The target is a DUF3885 domain-containing protein from Bacillales.

Target sequence: MKFQFIDTYYEGHKLVPDFYHNWYQALHIESPFDSTNALTYQIIKEVQSLLFESEDELFIVANSYPSFKNKTTYPNIFKRYMKSPKKKHEVQLANFEWLFDDDVIKVQQIVWSCKVSEIKLSLLLKALANKDFPKLRPQLNRKNSMFAPDVFIINQRTKCIVHVYDDRGIEIMNVDKKYNLLIKTHLVTR

Starting minibinder: SERISFSQFVTLLVKQLSESEIDDEDKLIEVIKKAFELYESGIIRNEESMAEEYNKIEKEVEEQ

Every structure and binding outcome described here is a computational prediction, not a measurement.

The first round pairs S7→A in binder helix 1 with F36→L in helix 2, and predicted binding improves. A7 gives up serine's hydrogen bond to target R157, keeps touching E53 and adds F52. L36 stays against target H186 but loses L182. The contacts do not readily explain the gain, and neither mutation can claim it alone. Both are carried forward.

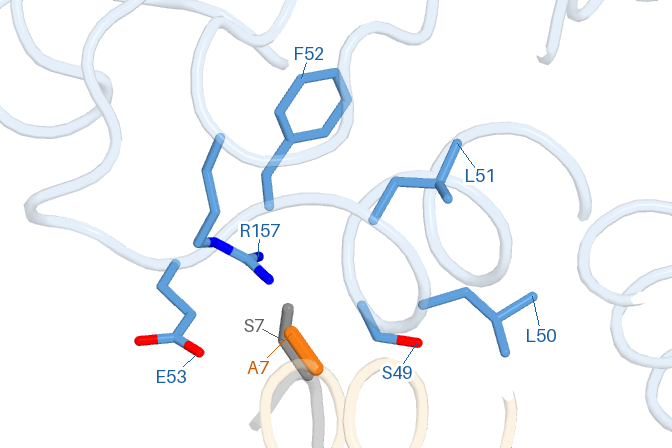
S7→A near target F52, E53 and R157, with the old side chain gray, the new one orange and target residues blue. The close-ups each come from a single predicted structure, whose polar contacts are dashed; the text counts only contacts that most of the models share.

Modelling V14→N with I32→W gives severely impaired binding. V14 lies against target K178 and Y179, and I32 against L181, L182 and T185; the mutant has no reliable bound position. A polar amide may be costly to bury, and tryptophan may be too bulky. Both are discarded.

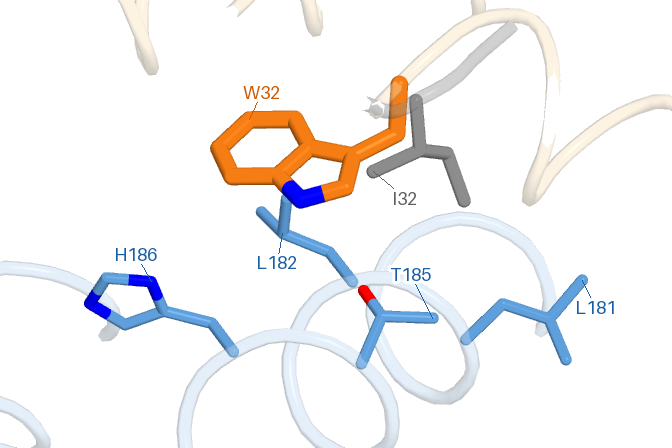
I32→W with target L181, L182, T185 and H186.

The predicted outcome for A7→L with L36→I, compared with the running best, is a large loss. The contacts of A7 with target F52 and E53, and of L36 with H186, give way to an uncertain arrangement. Leucine might crowd the target loop, or isoleucine's branch near the backbone might fit poorly. A7 and L36 stay.

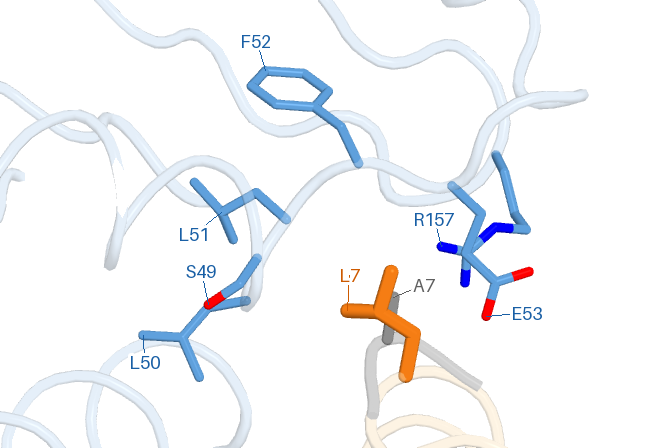
A7→L beside target S49 to E53 and R157.

Next come V10→N and I32→L, and predicted binding worsens sharply. V10 nestles among target L50, Y179 and L182, and I32 covers the adjoining helical surface. The mutant cannot be placed with confidence. Asparagine in such hydrophobic surroundings is a plausible cause, though leucine's different shape could also matter. Neither is kept.

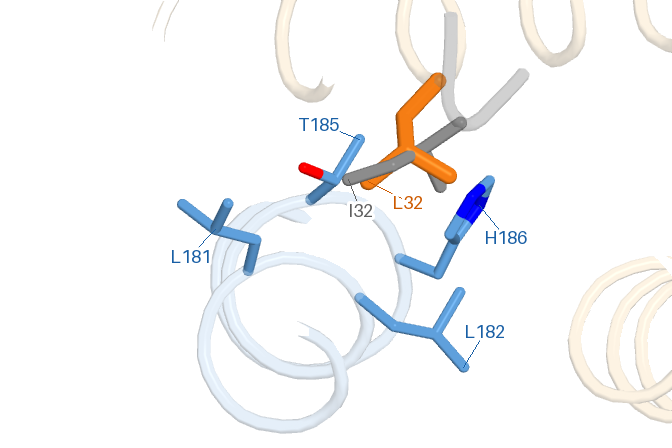
I32→L with target L181, L182, T185 and H186.

For E25→Y in helix 2, the model gives impaired binding. Glutamate and tyrosine both touch target L181, so the contacts leave the decline unexplained. The ring brings no new partner, and E25 remains.

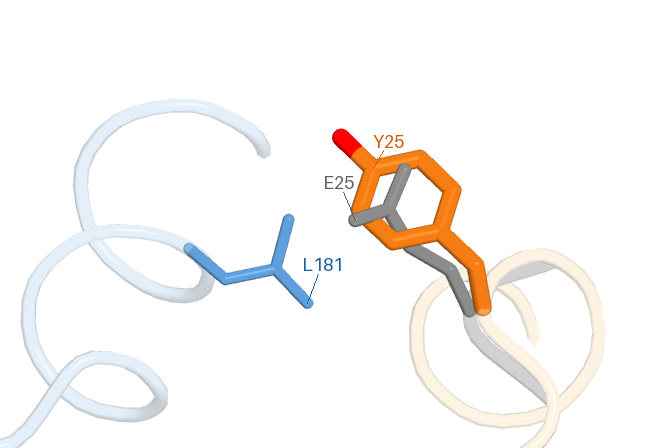
E25→Y next to target L181.

Against the running best, V14→T with L17→I is a large predicted loss. Both helix 1 residues rest against target K178, with V14 also touching Y179 and L17 making a backbone hydrogen bond to K178. No dependable complex emerges for the mutant. Threonine puts a hydroxyl at a nonpolar contact and isoleucine shifts a branch toward the backbone, so either could disturb the fit. Both are dropped.

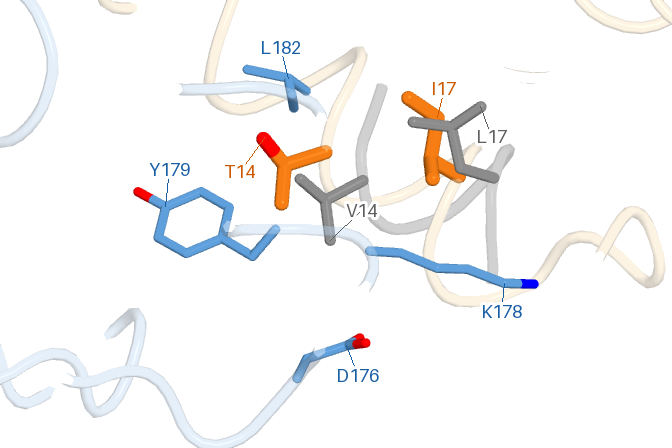
V14→T and L17→I with target D176, K178, Y179 and L182.

With E40→R in helix 2, predicted binding improves greatly. Glutamate has no lasting contact with the target, whereas arginine hydrogen-bonds to target H186 and T189, including the T189 backbone. Its long side chain, tipped with hydrogen-bond donors, appears well suited to the end of this target helix. Binder L36 also picks up target T185 as binder K33 lets it go. R40 joins the running best.

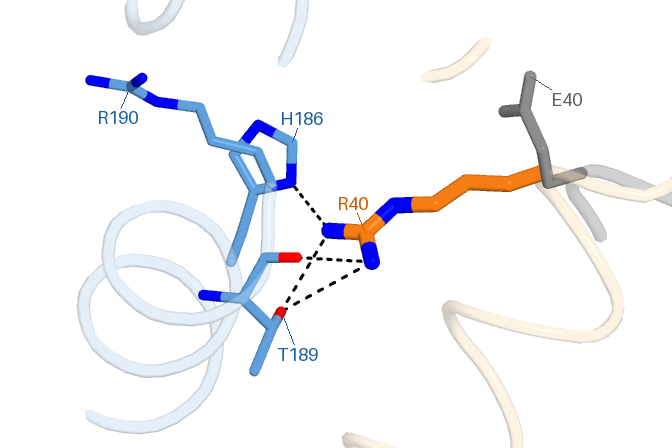
E40→R with target H186, T189 and R190.

Modelled binding for F6→S with R40→T is heavily impaired. F6 in helix 1 lies against target S49, L50 and H186, while serine only grazes the first two. T40 has none of arginine's hydrogen bonds, and target T185 passes from binder L36 back to K33. Both sites lose contact, so this round cannot divide the blame. The pair is set aside.

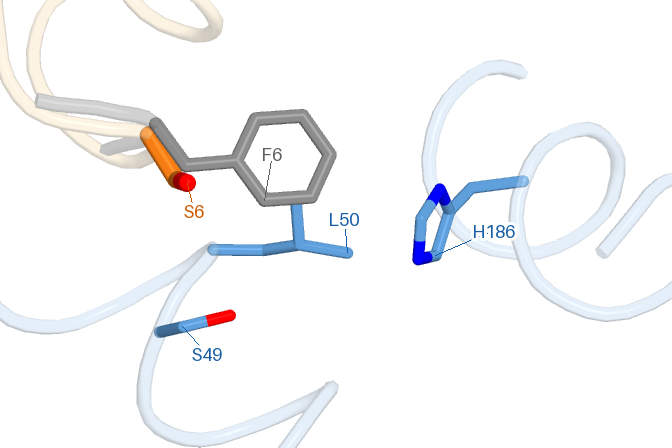
F6→S with target S49, L50 and H186.

The predicted result of F6→L with S18→N, both in helix 1, is a gain on the running best. L6 keeps target S49 and L50 but leaves H186, whose backbone now accepts a hydrogen bond from binder R40. N18 retains serine's hydrogen bond to target D176 and adds one to K178, as suits an amide that can both donate and accept. Either change might contribute, and both are carried forward.

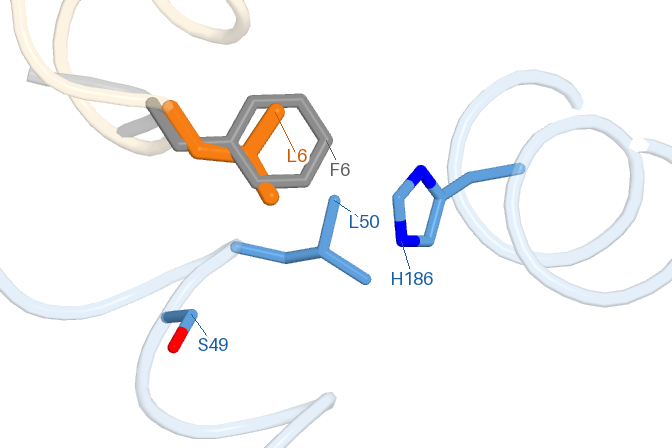
F6→L with target S49, L50 and H186.

The next mutation is T11→P, and predicted binding holds. Threonine's hydrogen bond to target R157 is replaced by proline's contacts with T158 and Y179, while the backbone of binder A7 bonds to R157. These gains may offset the lost bond and the strain proline usually brings to a helix. With no clear benefit, T11 stays.

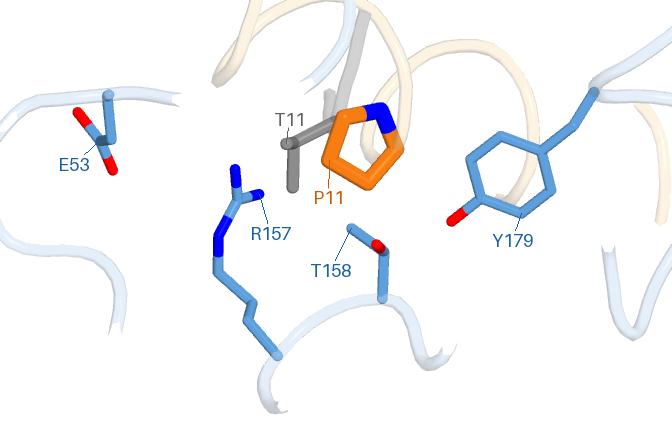
T11→P with target E53, R157, T158 and Y179.

For L6→S, the model returns essentially unaltered binding. Serine keeps target S49 but loses L50. Elsewhere, binder T11 gains a hydrogen bond to target E53, and binder V14 loses touch with K178. Since serine is tolerated here, R40→T becomes the likelier cause of the earlier loss with F6→S. L6 is retained.

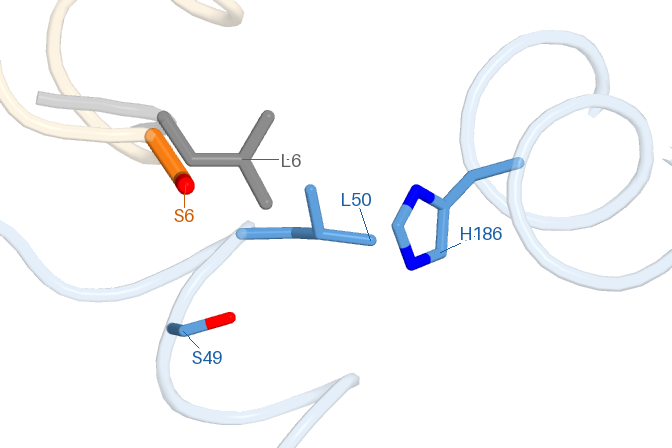
L6→S with target S49, L50 and H186.

Compared with the running best, N18→V is a predicted wash. Valine only brushes target D176 and K178, forfeiting asparagine's hydrogen bonds, while binder Q8 gains a backbone hydrogen bond to target E53. The bonds at position 18 thus seem dispensable, perhaps because water competes for these charged partners. N18 stays.

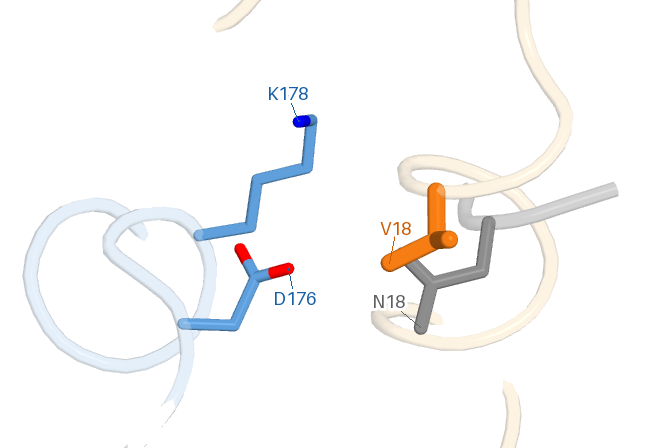
N18→V with target D176 and K178.

With L17→W, predicted binding worsens substantially. Tryptophan keeps leucine's contact with target K178 and extends to L181, but binder L28 loses its own contact with L181. The large ring may displace a helix 2 residue that already fits well. L17 is kept.

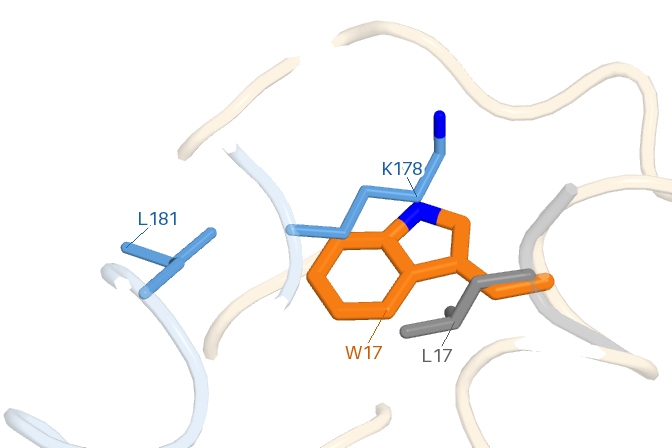
L17→W with target K178 and L181.

The model gives I32→Q with L36→T severely impaired binding. Together, I32 and L36 cover target L181, L182, T185 and H186, and the mutant has no trustworthy bound arrangement. Making both more polar probably weakens the hydrophobic face of helix 2, though their separate effects are unknown. Neither is adopted.

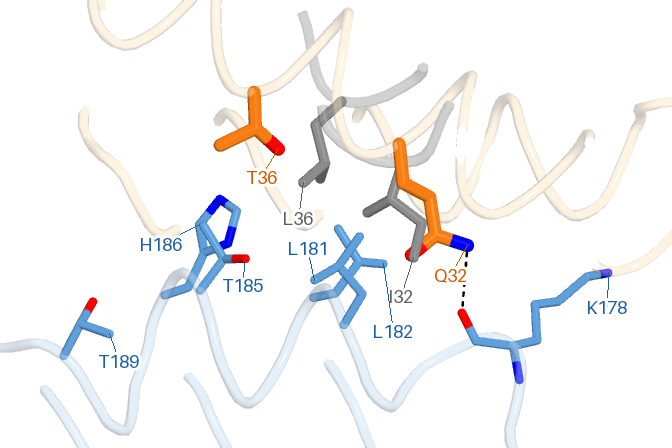
I32→Q and L36→T with target K178, L181, L182, T185, H186 and T189.

The predicted outcome for L13→A with L17→K is a large loss relative to the running best. L13 contacts target L182 and L17 contacts K178; after mutation, the binder's placement is uncertain. Alanine could leave a cavity, and lysine could be repelled by target K178. Both leucines remain.

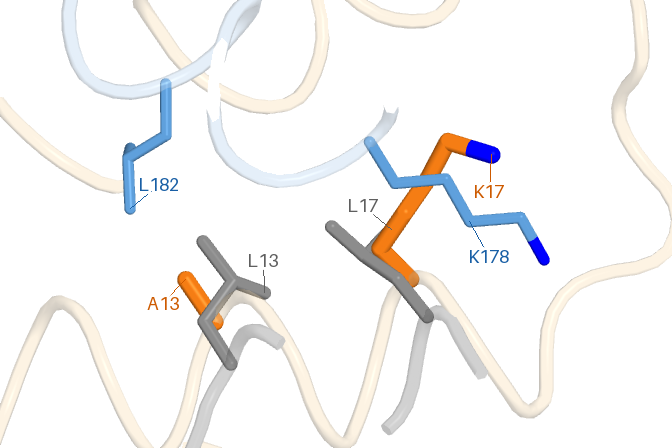
L17→K and L13→A with target K178 and L182.

The best design overall carries F6→L, S7→A, S18→N, F36→L and E40→R. It has a confidently modelled interface and is predicted to bind far better than the start.

Final minibinder: SERISLAQFVTLLVKQLNESEIDDEDKLIEVIKKALELYRSGIIRNEESMAEEYNKIEKEVEEQ

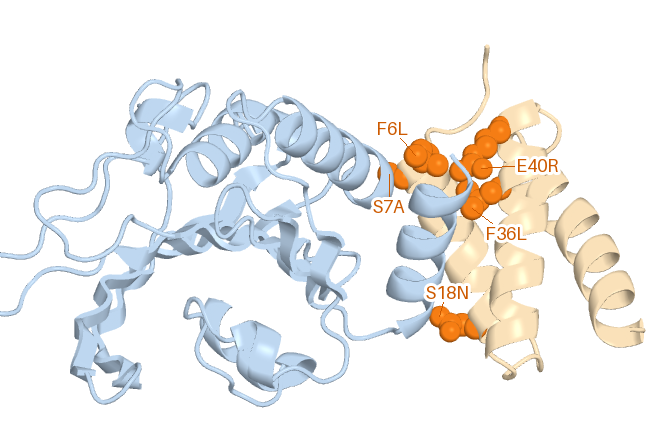
The whole final complex, with the target pale blue, the binder pale orange and side chains that differ from the start as orange spheres.

The predictions favor a binder that covers the target helix around K178, Y179, L181, L182, T185 and H186 with moderately sized aliphatic side chains: V10, L13, V14 and L17 from helix 1, and I32 and L36 from helix 2, flanked by L28 and I29. They also favor arginine at binder position 40, donating hydrogen bonds to target H186 and T189, which is the only predicted gain traced to a single mutation. Small alanine appears to suit position 7, beside target E53, while positions 6, 11 and 18 tolerate quite different side chains.

The predictions argue against tryptophan at binder position 17, tyrosine at 25 and giving up R40. They also discourage making the hydrophobic core polar or reshaping it, even by swapping leucine and isoleucine, although that evidence comes from paired mutations.